The target is an amidohydrolase from Rhabditida.

Target sequence: MASWCADHLRDTNAWSLEGLPLSVNSDEAAKMFDSAVRQLVSWTDCEQLGGISGTMERMMNAEPEFLMGRVFSLGLDAIGTGKSVRRHPSYKAELDVLLADSANLGTIREQRHAKAVHFFANGWD

Starting nanobody, numbered sequentially along the chain like the target: DVQLVESGGGSVQAGGSLRLSCAASGRTSNLYLMAWFRQAPGKEREFVVAIRRHRQKTSYADSVKGRFTISVDNAKDTVYLQMNSLKPEDTAVYYCAAHDQKYENFSGRVYWGLGTQVTVSS

Predicted complex (target, then binder):
Amino acid sequence: MASWCADHLRDTNAWSLEGLPLSVNSDEAAKMFDSAVRQLVSWTDCEQLGGISGTMERMMNAEPEFLMGRVFSLGLDAIGTGKSVRRHPSYKAELDVLLADSANLGTIREQRHAKAVHFFANGWD
Amino acid sequence: DVQLVESGGGSVQAGGSLRLSCAASGRTSNLYLMAWFRQAPGKEREFVVAIRRHRQKTSYADSVKGRFTISVDNAKDTVYLQMNSLKPEDTAVYYCAAHDQKYENFSGRVYWGLGTQVTVSS
Repeated sequence: MASWCADHLRDTNAWSLEGLPLSVNSDEAAKMFDSAVRQLVSWTDCEQLGGISGTMERMMNAEPEFLMGRVFSLGLDAIGTGKSVRRHPSYKAELDVLLADSANLGTIREQRHAKAVHFFANGWD
Repeated sequence: DVQLVESGGGSVQAGGSLRLSCAASGRTSNLYLMAWFRQAPGKEREFVVAIRRHRQKTSYADSVKGRFTISVDNAKDTVYLQMNSLKPEDTAVYYCAAHDQKYENFSGRVYWGLGTQVTVSS
């Protein structure tokens, strides 16, 4: 039974109706983002979706440019894999690109999230 | 998987222009974003410009806006950086980067070129 994490996931419209619009075009990406958030908050993998890793893979394959997906993914790298901007130049590059993209393409709220993850990852060197 | 080769670097006097190229080869179909970074001696590598390949939307660092223009030729898997009104502060090794959404851990994969030197004299 996977209704807590794999059923009734928010599509793009559902996110907007809740007052949390996402800069996302793919309903699949929006739904996978919802599941990923549920899995993180509960500290429990959704087996049906292949855990948080499988969920993130589906999300990013559905929409590689999804700003909040990138925020979430880079944030998880900072806390879950031990990456640091000093030891991983590619990780820093991803953060810098995210910040630049959010300024051109994101809502104000999404820009604030991109700034927050950029600051957090750079501050934990 | 993906190889990036930069070209077009060189020496120029302040106020001059250079055009850099970055050719991607290999498994390029999953590359959604290409970018230029630069690194001056003794400094950290810094963002210069990025372009989203399919929508061709661009993001420029403030220090280069109005002077640099990025473009992409998707048929050749090549990005170009036209650098005008060059200043001594633009002296650096310029690196091409390509962002692949092939999931690895919780973030994508970034491929890097070996860099091309740009030197701007007063």

All structures here are computer models, and every effect on binding is predicted from them rather than measured.

## Mutant 1: R52K

Problem: The starting nanobody is the first reference. Its R52, in CDR2, lies against the target's E65 and forms a salt bridge with it. What does R52K do to the modelled interface?

Solution: The modelled interface deteriorates, and the mutant cannot be placed reliably on the target. Lysine keeps the positive charge, so the reach and broad hydrogen-bonding head of arginine may matter too. R52 stays.

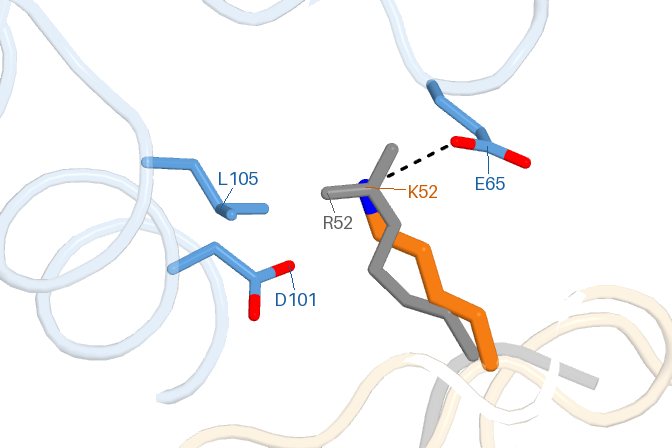
R52K near the target's E65, D101 and L105, with the old side chain gray, the new one orange and target residues blue. These views use one predicted model apiece and draw its polar contacts as dashes; the text follows the consensus of the predictions, so the two can differ.

## Mutant 2: F106L

Problem: The binder's F106, in CDR3, nestles among the target's I52, S73, L76 and T81, while its backbone hydrogen-bonds to S73 and D77. How does F106L compare with the reference?

Solution: This mutant is expected to be a weaker binder, and its position on the target is uncertain. Leucine is also hydrophobic, but it probably fills this site less completely than a flat aromatic ring. The change is dropped.

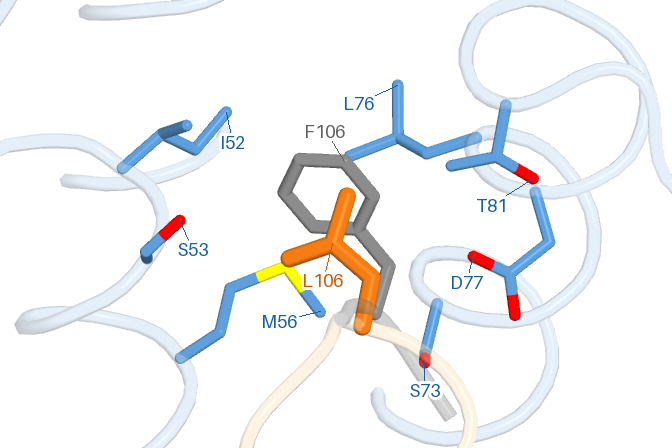
F106L among the target's I52, S73, L76, D77 and T81.

## Mutant 3: S107Y

Problem: In CDR3, S107 hydrogen-bonds to the target's D77 and K83, with a further bond from its backbone to D77. What is predicted for S107Y?

Solution: The mutant is predicted to bind more weakly, with no dependable binding geometry. Tyrosine carries its hydroxyl much farther from the backbone, where it is unlikely to reproduce serine's close polar contacts. The reference keeps S107.

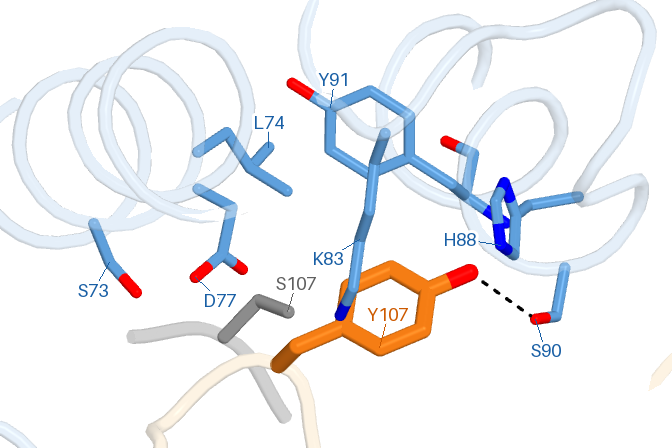
S107Y with the target's S73, L74, D77 and K83.

## Mutant 4: R55I

Problem: R55, in CDR2, only grazes the target's N25 and E65. How does the nanobody fare with R55I?

Solution: A weaker binder is expected, and the model settles on no clear arrangement. Such light contacts do little to explain the result, though a positive charge near the target's acidic E65 may help even at a distance. R55 is retained.

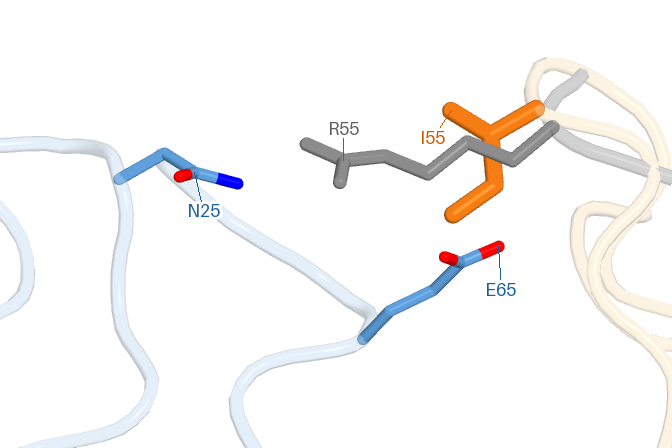
R55I beside the target's N25 and E65.

## Mutant 5: S59I

Problem: The binder's S59, in CDR2, touches the target's A100 and hydrogen-bonds to its D101 and N104. What follows from S59I?

Solution: The modelled interface deteriorates, leaving the docking in doubt. Isoleucine has no hydroxyl for those hydrogen bonds, and its branched side chain may crowd the target helix. The reference is unchanged.

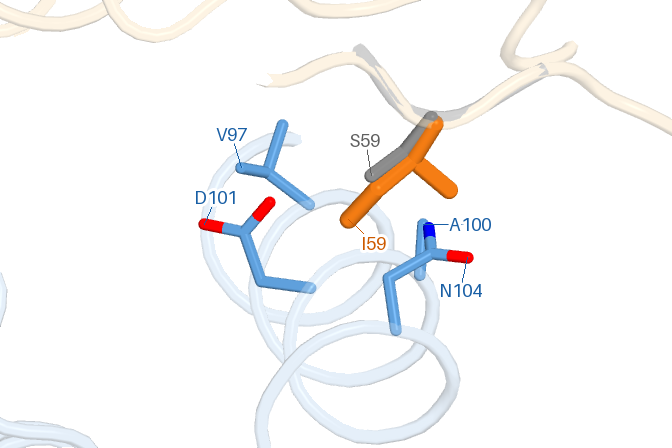
S59I, laid onto the earlier design's pose, with the target's V97, A100, D101 and N104.

## Mutant 6: Y32L

Problem: Y32, in CDR1, rests against P64 and E65 in a target loop. Is Y32L expected to give a stronger or a weaker binder?

Solution: The prediction is for weaker binding, without a trustworthy placement. Aromatic rings often stack well on proline, and leucine offers neither a ring nor tyrosine's polar tip. Either loss could contribute, and Y32 stays.

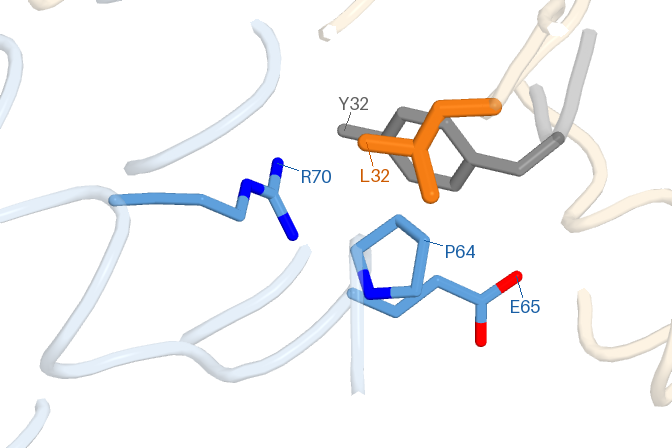
Y32L near the target's P64, E65 and R70.

## Mutant 7: Y32H

Problem: Y32H puts a smaller, polar ring in place of the tyrosine that meets the target's P64 and E65. How does the modelled interface respond?

Solution: It deteriorates, and how this mutant sits on the target is unclear. A ring with polar atoms is apparently not enough, perhaps because histidine lacks tyrosine's size and reach. The change is discarded.

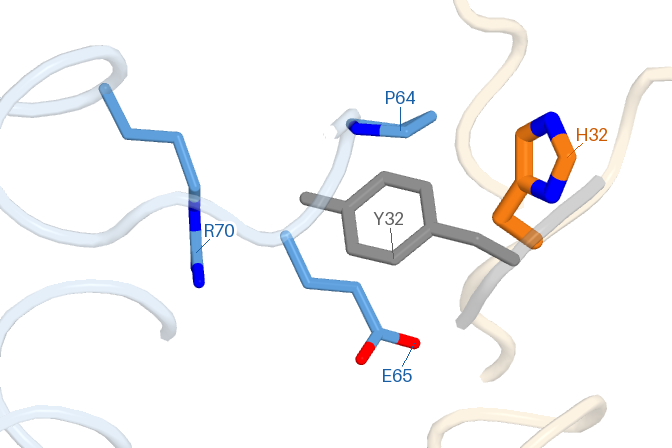
Y32H with the target's P64, E65 and R70.

## Mutant 8: S59Y

Problem: S59Y replaces the binder serine that contacts the target's A100 and bonds to D101 and N104. What happens to predicted binding?

Solution: The mutant is predicted to bind more weakly than the reference, and no convincing complex emerges. Tyrosine has a hydroxyl, but on a bulky ring. Together with S59I, this suggests that space here is limited, and serine remains.

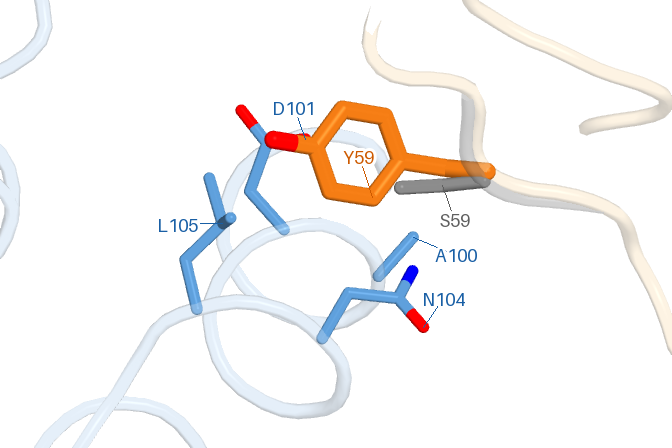
S59Y, laid onto the earlier design's pose, with the target's A100, D101, N104 and L105.

## Mutant 9: Y103K

Problem: Y103, in CDR3, lies against the target's M56 and E57. What is the effect of Y103K?

Solution: The mutant is predicted to bind much more tightly and becomes the reference. K103 contacts the target's M60 instead, and the binder's S59 gains packing against the target's N104. A flexible, positive side chain may suit a surface near the acidic E57, but no salt bridge appears, so the contacts do not fully explain the gain.

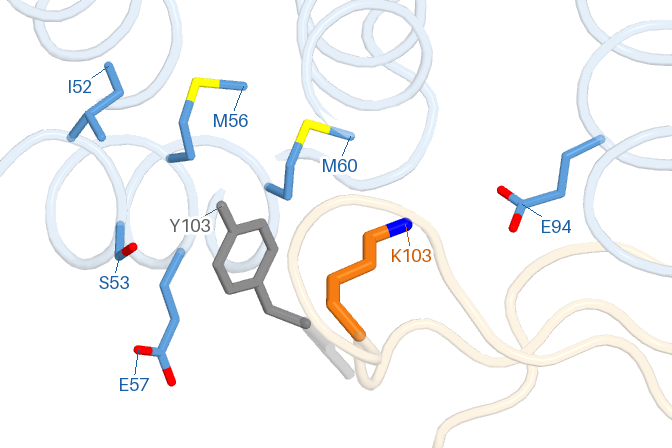
Y103K with the target's M56, E57 and M60.

## Mutant 10: R55P

Problem: In the reference, which now carries Y103K, the binder's R55 hydrogen-bonds to the target's N25 and forms salt bridges with E63 and E65. How does R55P compare?

Solution: A far weaker binder is expected, with no reliable fit to the target. Like isoleucine, proline cannot supply arginine's charge or side-chain hydrogen bonds, and it may also distort CDR2. R55 stays.

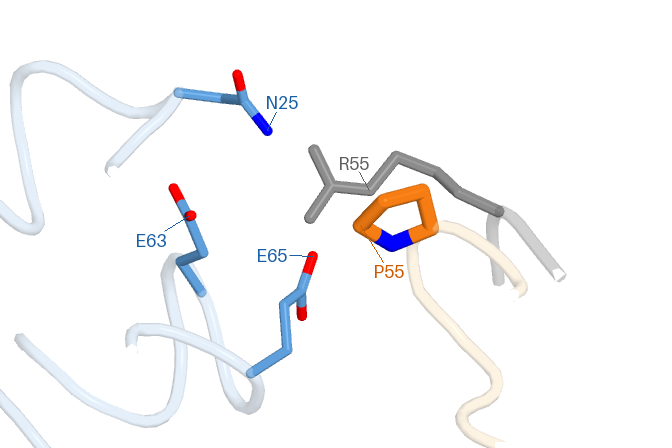
R55P near the target's N25, E63 and E65.

## Mutant 11: Y32F

Problem: Y32F removes only the hydroxyl from the CDR1 tyrosine that lies on the target's P64 and E65. What does the model predict?

Solution: The modelled interface deteriorates sharply, so Y32 is kept. F32 still touches the target's P64 and E65, but contacts shift elsewhere. The binder's R52 gains a hydrogen bond to the target's E65 backbone, H99 gains one to E94, and S107 meets L74. Meanwhile, the binder's S59 and H99 lose packing against the target's D101 and V97, respectively. These shifts do not readily explain so large a decline, although all the substitutions at this position suggest that tyrosine's ring and hydroxyl are needed together.

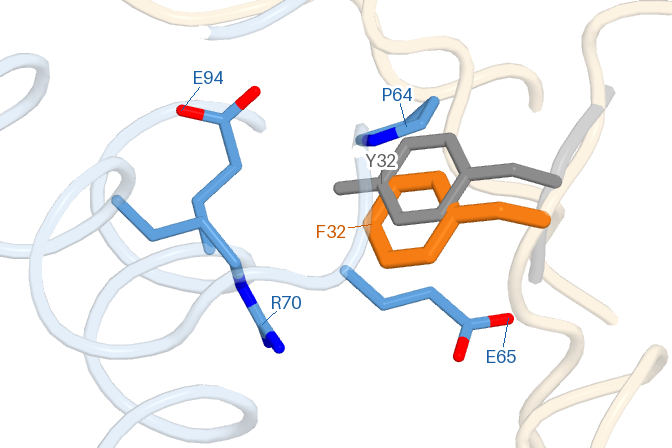
Y32F with the target's P64, E65, R70 and E94.

## Mutant 12: S59L

Problem: The reference's S59 sits against the target's A100, D101 and N104 and hydrogen-bonds to D101. What is expected of S59L?

Solution: This mutant is predicted to bind much more weakly, and its orientation is unresolved. Leucine, like isoleucine and tyrosine, adds bulk and removes the hydroxyl close to the backbone, probably spoiling a snug polar fit. The change is not adopted.

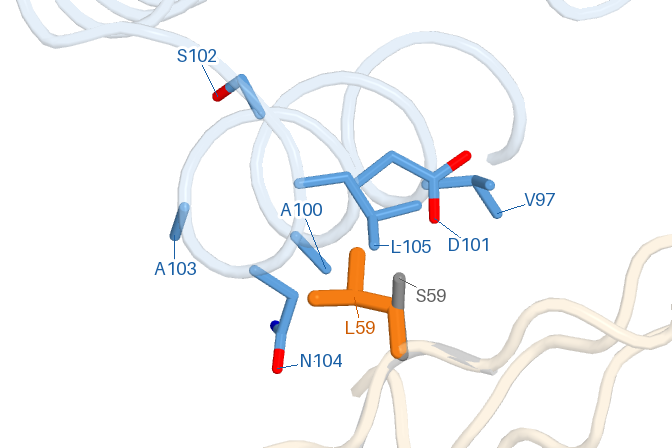
S59L, laid onto the earlier design's pose, with the target's A100, D101 and N104.

## Mutant 13: V110L

Problem: V110, in CDR3, contacts the target's S90 and E94. How does V110L affect the modelled interface?

Solution: The interface deteriorates, and the reference keeps valine. L110 touches the target's S90 but no longer E94. The binder's H99 gains a hydrogen bond to E94 while losing contact with V97, and its R52 loses packing against the target's D101. The longer leucine may fit less neatly against this helix and displace its neighbours.

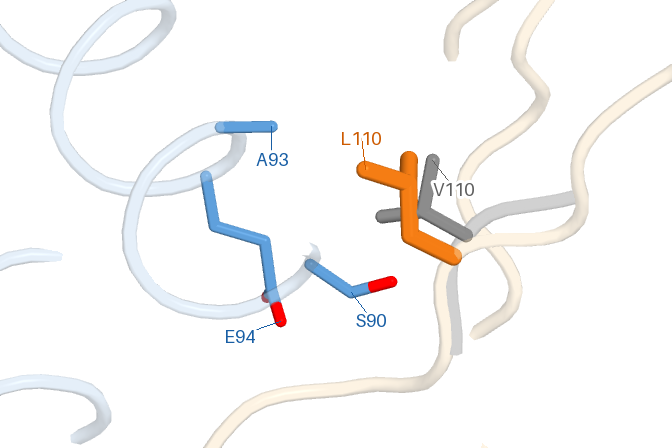
V110L beside the target's S90, A93 and E94.

## Mutant 14: G108A

Problem: The backbone of G108, in CDR3, hydrogen-bonds to the target's E94. What does adding a methyl group through G108A do?

Solution: The mutant is expected to be a weaker binder. A108 merely brushes the target's E94, and the hydrogen bond is gone. The binder's R52, S59 and F106 also lose packing against the target's D101, N104 and T81, respectively. Glycine probably permits a close approach or a backbone shape that alanine hinders, and it is retained.

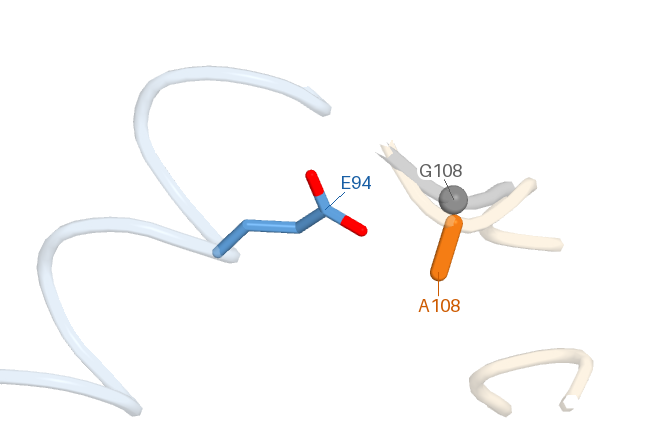
G108A next to the target's E94.

## Mutant 15: H99F

Problem: H99, in CDR3, lies against the target's E94 and V97. How does H99F compare with the reference?

Solution: The modelled interface improves, and this mutant becomes the reference. F99 keeps both contacts and also reaches the target's A93, although the binder's R52 and F106 lose packing against the target's D101 and T81, respectively. A larger, nonpolar ring likely suits the hydrophobic patch formed by the target's A93 and V97.

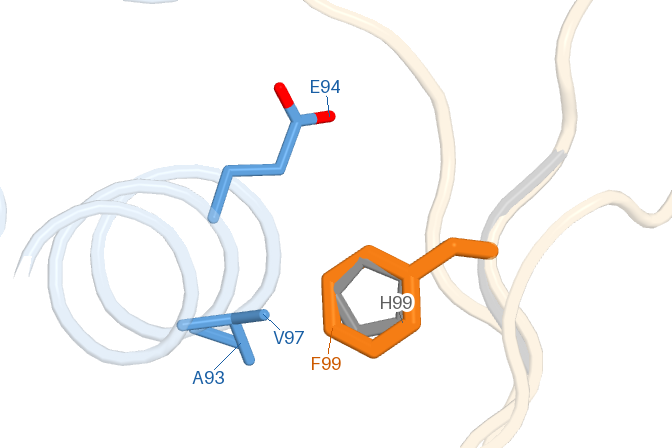
H99F with the target's A93, E94 and V97.

## What the predictions favor

The best design overall carries Y103K and H99F. It is expected to be a much stronger binder than the starting nanobody, though its modelled interface is only moderately certain.

Final sequence: DVQLVESGGGSVQAGGSLRLSCAASGRTSNLYLMAWFRQAPGKEREFVVAIRRHRQKTSYADSVKGRFTISVDNAKDTVYLQMNSLKPEDTAVYYCAAFDQKKENFSGRVYWGLGTQVTVSS

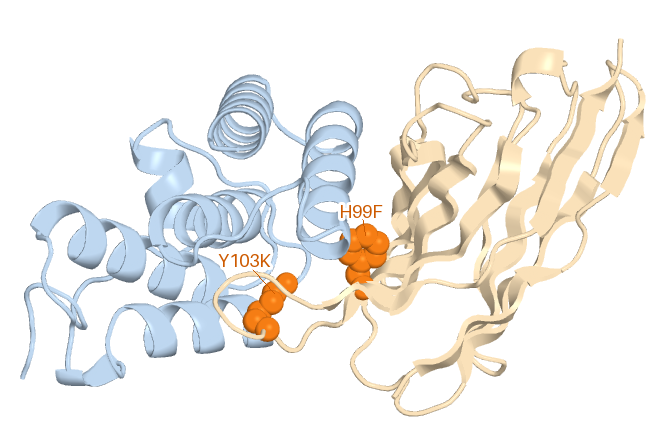
The whole final complex, with the target pale blue, the binder pale orange and the side chains that differ from the start as orange spheres.

The predictions favor aromatic binder residues on the target's hydrophobic patches: F106 against I52, M56 and L76, and F99 against A93 and V97. The binder's L33, F37, F47 and W112 also cover that second patch, but are untested. Near the target's M60, binder position 103 does better with lysine than tyrosine. Around the target's P64 and E65, the models prefer the binder's tyrosine at 32 and arginines at 52 and 55.

Where the binder approaches closely, small residues are favored: S59 by the target's D101 and N104, S107 by D77 and K83, and G108 and V110 by E94. The predictions argue against adding bulk at these positions, replacing either arginine, shrinking F106 or removing the hydroxyl of Y32.